The target is diaminohydroxyphosphoribosylaminopyrimidine deaminase: MSHEAFMLLALAVSEQALPDCLPNPPVGCVIVRDGKVIATGYTHAPGLHHAEMDALSKVSGSLEDCDMYVTLEPCSFTGRTPSCARALVKRNIGRLFVSVIDPHPRNQGKGIDIVRKDVPRVEIGLCASEVSTFLTPYPG

The starting binder is a nanobody, numbered sequentially along its chain: EVQLVESGGGLVQPGRSLTLSCAASGFTVRDYIMGWYRQAPGKQRELVAAIADESIIYADSVKGRFTISRDNAKNSIYLQMNSLRPEDTALYYCAARDRKTLRKYWGQGTQVTVSS

The predicted pose of the binder on its target:
Amino acid sequence: MSHEAFMLLALAVSEQALPDCLPNPPVGCVIVRDGKVIATGYTHAPGLHHAEMDALSKVSGSLEDCDMYVTLEPCSFTGRTPSCARALVKRNIGRLFVSVIDPHPRNQGKGIDIVRKDVPRVEIGLCASEVSTFLTPYPG
Amino acid sequence: EVQLVESGGGLVQPGRSLTLSCAASGFTVRDYIMGWYRQAPGKQRELVAAIADESIIYADSVKGRFTISRDNAKNSIYLQMNSLRPEDTALYYCAARDRKTLRKYWGQGTQVTVSS
């Protein structure tokens, strides 16, 4: 199964975030092991889980043999809990595929900076045109 | 020419089951990302389930109750809906996304109504 197919499944998952995620953008995420989706996550209402944390909460242990596909850049900012970018590093995600960089000033590439230090492979831009089109009405 | 034709909708009591079918033509379902969506009155269309290759995803609201399947020989997908609830009432759509062009196609929909 191609990387594009997994990203398009993550995009389909992100549709579940609407409308409750607003004003936050609708983000979707899938975790893959051995070519199979083992967890999904999407952006919940403000104050609740982001897509990545939602997916991570459904799997335990090290994810070094896993790929994550996420439609928007993981958050870099920390509140009462670690940022999504730091959580991915802590869980040892093996490969990360990000479609669109978050244009919001709080993030804007900072999430990528965090994950690139410790995640073995980070790819950006997968399915970016289709994901960007979906996200256009939801600037954040 | 891509065509998707849903069938199997109807009126059922809560707790009962239905099977929806989607017959595809103009493409091979194996090569596409196939899915079921639903739209309740006054709400946005939402994902129910999707299948690509050996991977399946479900909306949280239906996980454990609904099962998507694909029959490549009949060029069809199905949605087995168990333990139906009034909130499952909606117009159910089959959808197909071409992995190469990314274009998405929709069926006309089949109505499912769950009421006592």
């Amino acid at each position: 199964m191609s990387h594009e197919a997994f990203m398009l499944l993550a995009l389909a998952v992100s549709e579940q975030a609407l409308p409750d995620c607003l004003p936050n953008p609708p983000v979707g995420c899938v975790i893959v092991r051995d070519g199979k989706v083992i967890a999904t996550g999407y952006t919940h209402a403000p104050g609740l889980h982001h897509a990545e944390m939602d997916a991570l909460s459904k799997v335990s242990g090290s994810l070094e043999d896993c790929d994550m596909y996420v439609t928007l850049e993981p958050c870099s900012f920390t509140g009462r809990t670690p940022s999504c970018a730091r959580a991915l590093v802590k869980r040892n995600i093996g490969r990360l595929f990000v479609s669109v960089i978050d244009p919001h000033p709080r993030n804007q590439g900072k999430g990528i900076d965090i994950v690139r230090k410790d995640v073995p492979r980070v790819e950006i831009g997968l399915c970016a045109s289709e994901v960007s089109t979906f996200l256009t009405p939801y600037p954040g | 020419e891509v065509q998707l034709v849903e069938s199997g909708g109807g009126l059922v009591q809560p707790g009962r089951s239905l099977t929806l079918s989607c017959a595809a033509s103009g493409f091979t379902v194996r090569d596409y990302i196939m899915g079921w969506y639903r739209q309740a009155p006054g709400k946005q269309r939402e994902l129910v389930a999707a299948i690509a290759d050996e991977s399946i995803i479900y909306a949280d609201s239906v996980k454990g109750r609904f099962t998507i399947s694909r029959d490549n020989a009949k060029n069809s997908i199905y949605l087995q809906m168990n333990s139906l609830r009034p909130e499952d009432t909606a117009l159910y759509y089959c959808a197909a996304r071409d992995r190469k062009t990314l274009r998405k196609y929709w069926g006309q929909g089949t109505q499912v109504t769950v009421s006592s």

All structures and outcomes here are computed predictions about the interface, not measurements.

## Design 1

Does the binder gain or lose affinity with D53->W in CDR2?

It gains predicted affinity. D53 rests against target M1, whereas W53 lies along target helix residues E4, A5 and L8, which plausibly suit a broad, uncharged ring. Elsewhere, binder A52 reaches target A5, R99 forms a salt bridge with target E4, and the L47 backbone hydrogen-bonds to target Q16. This becomes the working design.

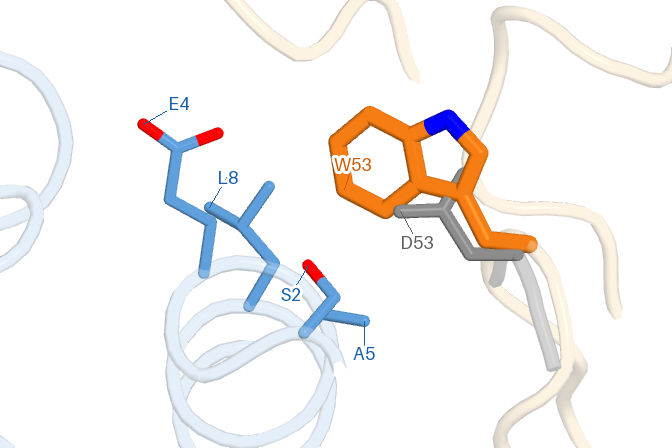
D53->W near target E4, A5 and L8, with the old side chain gray, the new one orange and target residues blue. Here and below, any dashes link polar atoms that lie close in one sampled model; some don't hold up in repeat predictions, and the text doesn't count them.

## Design 2

With I56->F + R99->E + K100->N, is binding tightened or loosened?

Greatly loosened, in the model. In CDR2, F56 loses light contact with target L9 and V37. In CDR3, salt bridges to target E4 and E130 disappear, although E99 finds target S2 and A5 as the binder shifts. Removing positive charge near acidic residues may hurt, but no change is isolated.

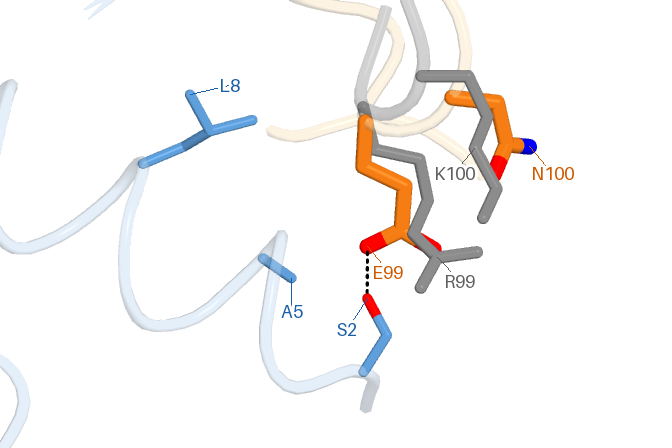
R99->E and K100->N, with target S2, A5 and L8.

## Design 3

Is S55->W + Y58->H + K104->H beneficial, detrimental or neutral?

Highly detrimental, by prediction. Beforehand, binder S55 sits against target F6, Y58 grazes target T40, and K104 pairs with target E15. Mostly uncharged histidine would probably weaken that salt bridge, but the variant cannot be placed reliably, so its contacts are unknown.

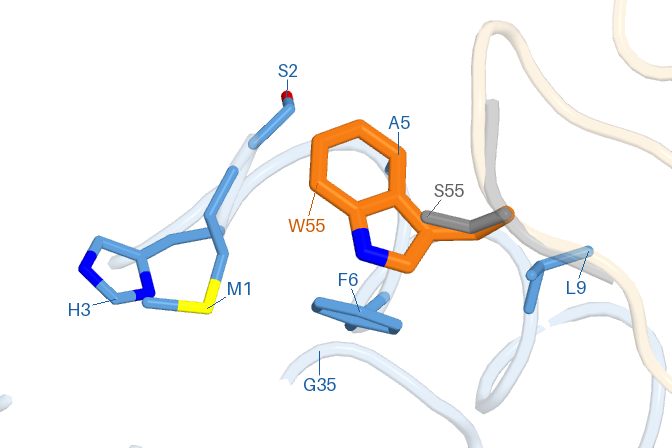
S55->W laid onto the earlier pose, near target S2, A5, F6 and G35.

## Design 4

What does I51->F + W53->V + K100->H do to binding?

It severely impairs predicted binding. V53 only skims target M1, A5 and F6, perhaps being too small to cover the helix as tryptophan does. F51 loses a faint contact with target L9, H100 lacks the salt bridge to target E130, and the binder moves. Any of these could contribute.

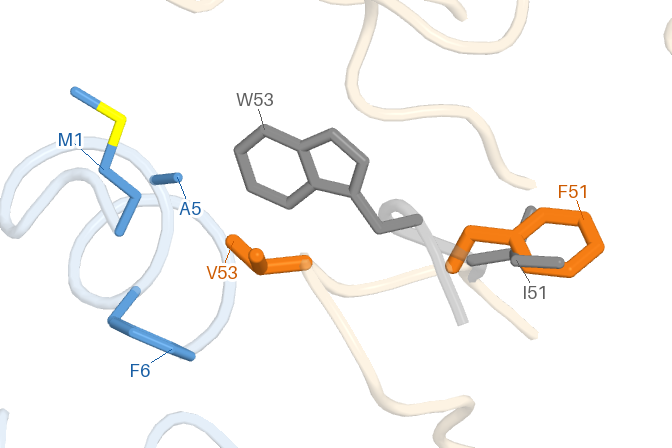
W53->V and I51->F, with target M1, A5 and F6.

## Design 5

Does I33->W in CDR1 raise or lower affinity relative to the working design?

It sharply lowers expected affinity. I33 nestles against target L8, while the tryptophan variant has no dependable placement. The site seems to accommodate a branched aliphatic side chain but not a bulky double ring.

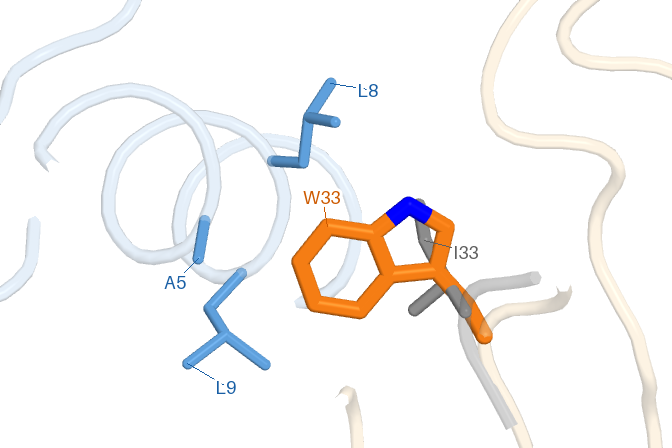
I33->W beside target A5, L8 and L9.

## Design 6

Does R30->E in CDR1 tighten or loosen binding?

Seemingly neither, as modelled. Neither side chain holds on to the target, which may explain why reversing the charge matters little. Binder R99 trades its salt bridge with target E4 for contact with target L8. The working design keeps R30.

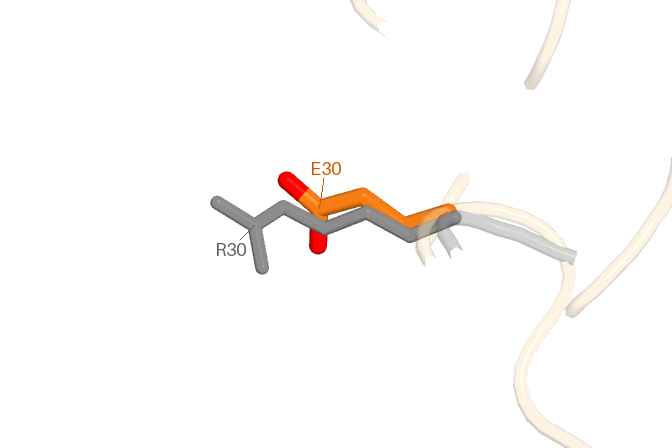
R30->E, with no target residue close enough to draw.

## Design 7

Which label fits A50->F + S55->V + K104->R: beneficial, detrimental or neutral?

Detrimental, with a large predicted loss and no trustworthy bound arrangement. Binder A50 lies just within reach of target L9, so phenylalanine may crowd it. However, S55 against target F6 and K104 against target E15 are also replaced, leaving the cause open.

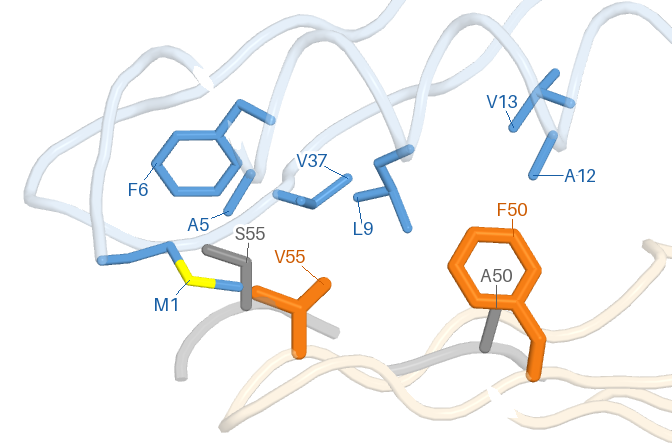
S55->V and A50->F, with target F6, L9, A12 and V37.

## Design 8

How does T101->G in CDR3 affect binding?

It greatly impairs computed binding. T101 has no lasting target contact, and G101 merely brushes target E130. Yet the binder shifts, separating W53 from target E4 and breaking the R97 salt bridge to target E15, despite new contacts with target M1 and A12. Glycine's flexibility may unsettle the loop in this setting.

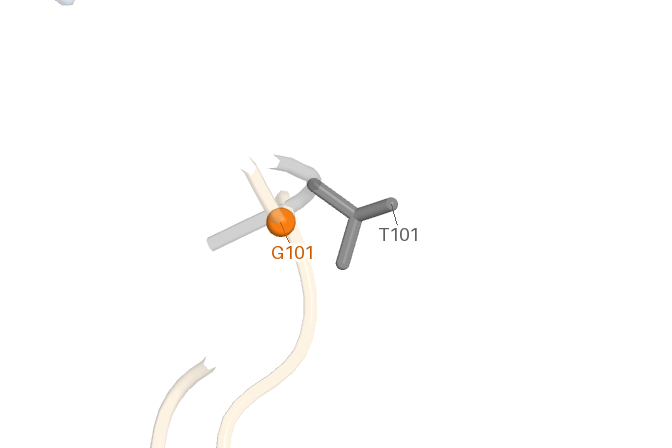
T101->G, with no target residue within drawing range.

## Design 9

Is affinity gained or lost with I56->M in CDR2?

Gained, according to the prediction. Flexible methionine and branched isoleucine both make only glancing contact with target L9 and V37, so the contacts do not explain the gain. The working design now carries W53 and M56.

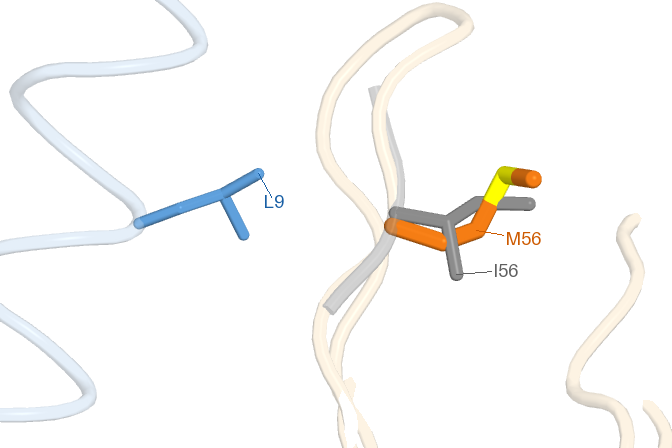
I56->M near target L9.

## Design 10

With M56 in place, does R30->E tighten or loosen binding?

Neither, by the look of the model. Binder position 30 again has no stable target partner with either charge, and the change is not kept.

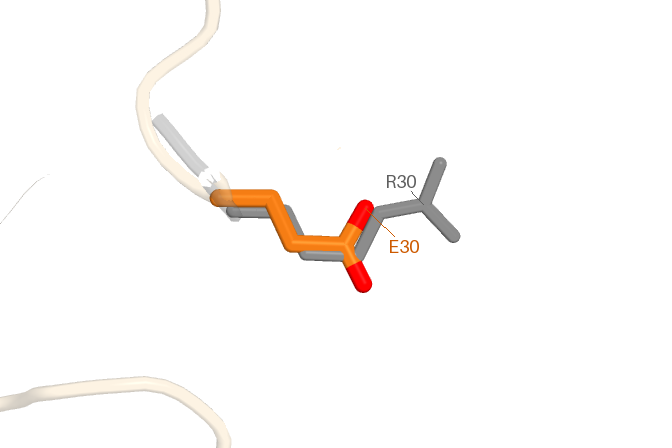
R30->E, without any target residue near enough to show.

## Design 11

Would you call I33->D + A50->W + I51->K beneficial, detrimental or neutral?

Strongly detrimental in the prediction, which yields no convincing complex. The original binder residues meet a hydrophobic patch, I33 against target L8 and the other two lightly against target L9. Two charges and a large ring probably suit these leucines poorly, though their effects cannot be separated.

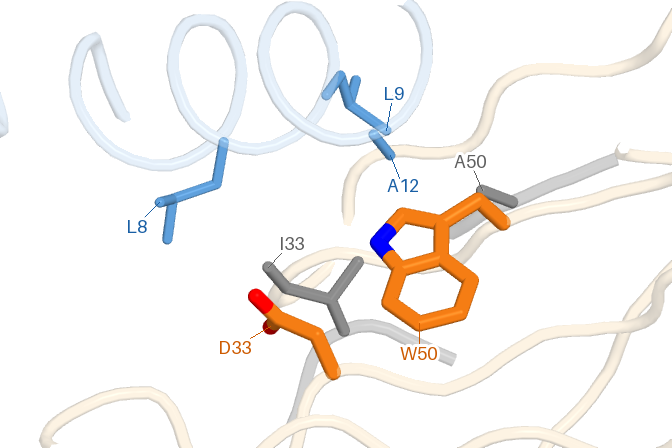
A50->W and I33->D, with target L8, L9 and A12.

## Design 12

What does S55->Y in CDR2 do to binding?

It impairs modelled binding. Serine contacts target F6, and tyrosine extends this to target S2 and A5. The wider contact does not account for the loss, though Y55 might compete with binder W53 for room around target A5.

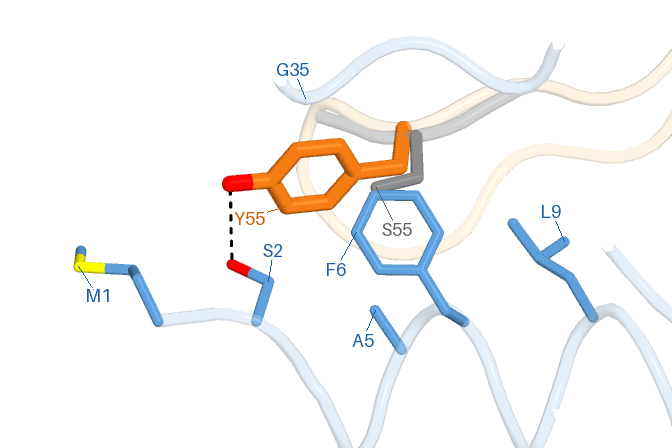
S55->Y beside target S2, A5 and F6.

## Design 13

Does the reversion W53->D gain or lose affinity?

It loses predicted affinity. Position 53 leaves target A5 for target M1, and binder L47, A52 and D60 lose packing against target Q16, A5 and K58, respectively. With serine at 55, the large ring apparently helps seat the wider interface.

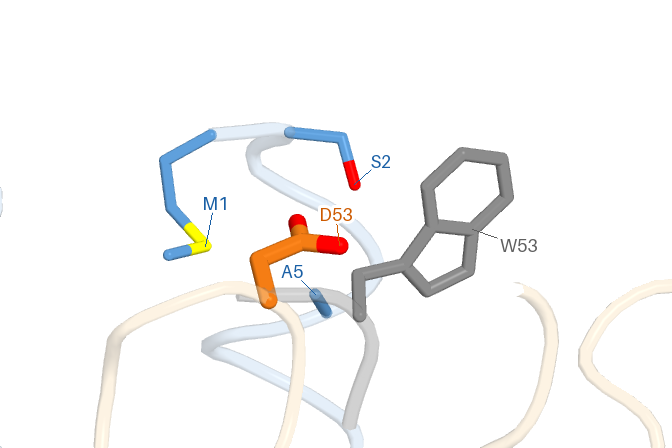
W53->D near target M1, S2 and A5.

## Design 14

With Y58->F + R99->Q + K100->R, is binding tighter or looser?

Much looser, the prediction suggests. Binder R99 gives up its salt bridge to target E4 and its contact with target L8, while Q99 hydrogen-bonds to target S2. As the binder repositions, residue 58 grazes target Q16 instead of T40, and residue 100 leaves target E130. Losing R99 is a suspect shared with design 2, but is never tested alone.

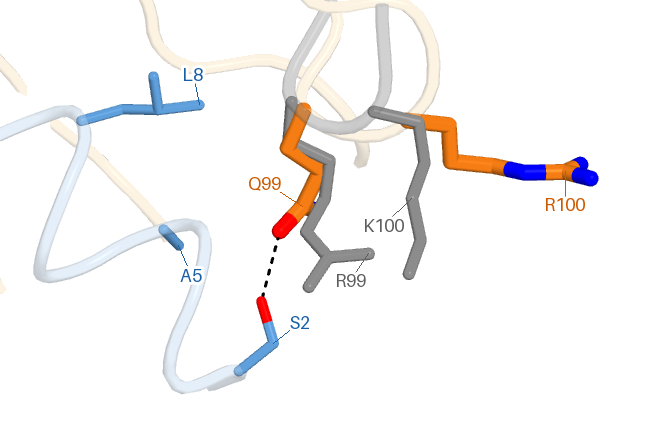
R99->Q and K100->R, with target S2, A5 and L8.

## Design 15

Is W53->D + S55->Y + T101->G beneficial, detrimental or neutral?

Beneficial, as computed, although each change alone was unfavorable earlier. D53 keeps tryptophan's contact with target A5, while position 55 expands from target F6 to cover target S2, A5 and G35 too. Like threonine, G101 has no consistent target contact, and binder L102 loses target F134.

One reading is that shrinking residue 53 lets tyrosine settle between the target's helix and its G35 loop, though the contribution of G101 is unresolved. All three changes join M56 in the working design.

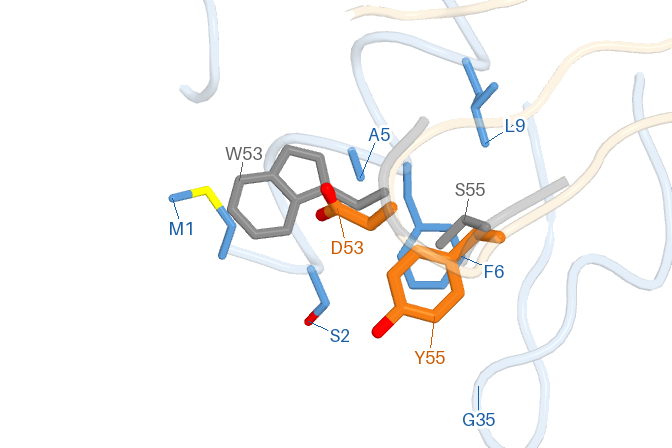
S55->Y and W53->D, with target S2, A5, F6 and G35.

## Design 16

What effect does Y55->T have on binding?

It impairs predicted binding substantially. Threonine retains target F6 and reaches target L9 and V37, but gives up target S2, A5 and G35. Binder A52 also loses target A5. With W53 gone, the ring at 55 appears to supply coverage that a small side chain cannot.

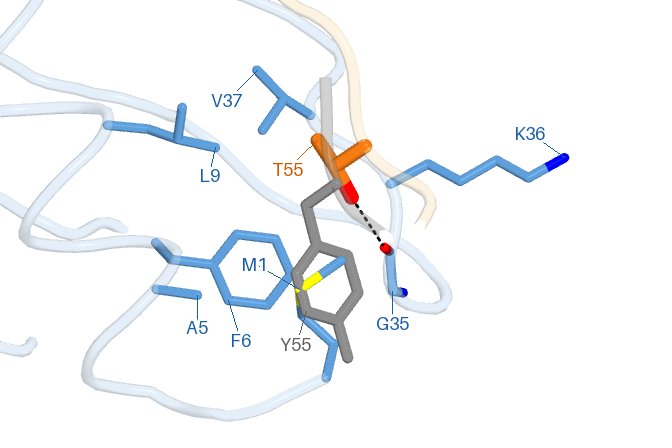
Y55->T among target A5, F6, L9, G35 and V37.

## Design 17

Does R97->K + K100->A + L102->G in CDR3 gain or lose affinity?

Neither; expected affinity is roughly conserved. The salt bridge from position 97 switches from target E15 to E130, while position 100 still skims target E130. L102 rests on target E130 and T133, but glycine only brushes the former, and binder Q44 loses target P19. The new charge pairing may offset these losses. The working design stands.

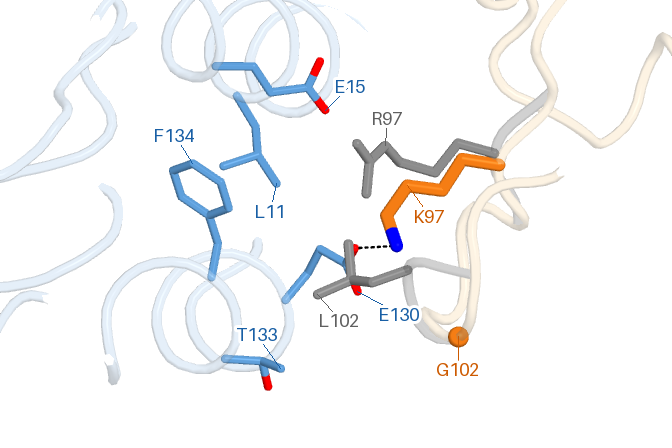
L102->G and R97->K, with target E15, E130 and T133.

## Design 18

With V29->I in CDR1, is binding tightened or loosened?

Seemingly neither, in the prediction. Neither side chain engages the target steadily, so the extra carbon presumably has little to offer. Binder D53 loses contact with target A5 at no evident cost. The change is not kept.

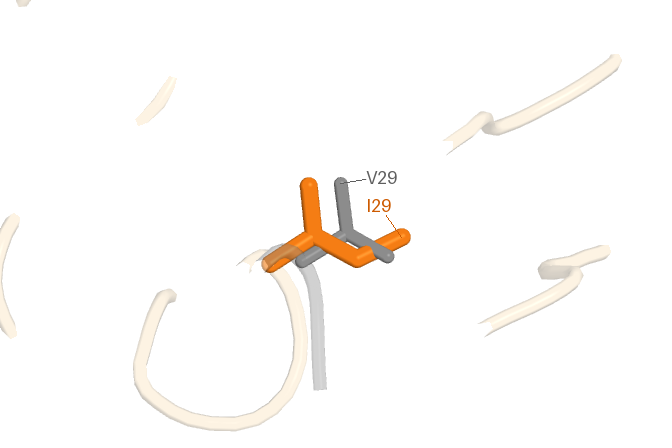
V29->I, with no target residue close enough to appear.

## What the predictions favor

The best overall is design 15: EVQLVESGGGLVQPGRSLTLSCAASGFTVRDYIMGWYRQAPGKQRELVAAIADEYMIYADSVKGRFTISRDNAKNSIYLQMNSLRPEDTALYYCAARDRKGLRKYWGQGTQVTVSS

It differs from the start by S55->Y + I56->M + T101->G, with much better predicted binding and a confidently modelled interface.

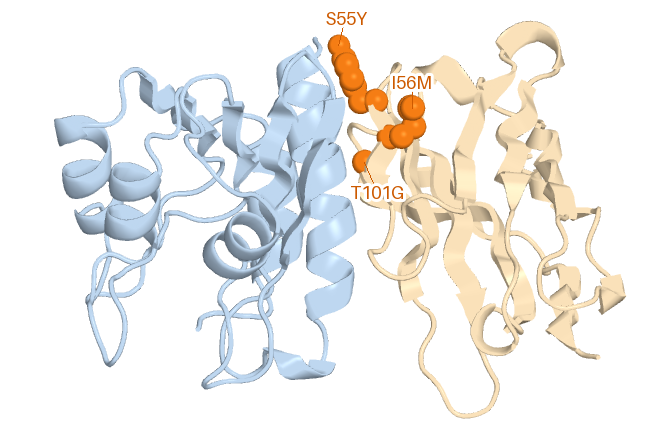
The whole final complex, with the target pale blue, the binder pale orange and side chains that differ from the start as orange spheres.

The predictions favor one aromatic ring in CDR2 against the start of the target's first helix. Binder W53 serves, but Y55 accompanied by D53 and G101 does better. Beside it, compact hydrophobic binder residues I33, A52 and I57 cover target L8, L9 and V37. Methionine is preferred to isoleucine at binder position 56, for reasons the contacts leave unclear.

Polar contacts surround this patch. Binder R97 and K104 offer positive charge to target E15, which also hydrogen-bonds to binder Y37. In the framework, D60 pairs with target K58, the L47 backbone bonds to target Q16, and K63 bonds to the backbone of target I38, although these binder positions were never varied.

The predictions disfavor tryptophan at binder position 33, rings at both 53 and 55, and small side chains at both. Combinations that enlarge A50 or replace I51, R99 or K104 also fare poorly, without implicating any single change. The changes tried at 29 and 30 offer little. Neighboring positions are best judged together, since a side chain disfavored alone can belong to the preferred combination.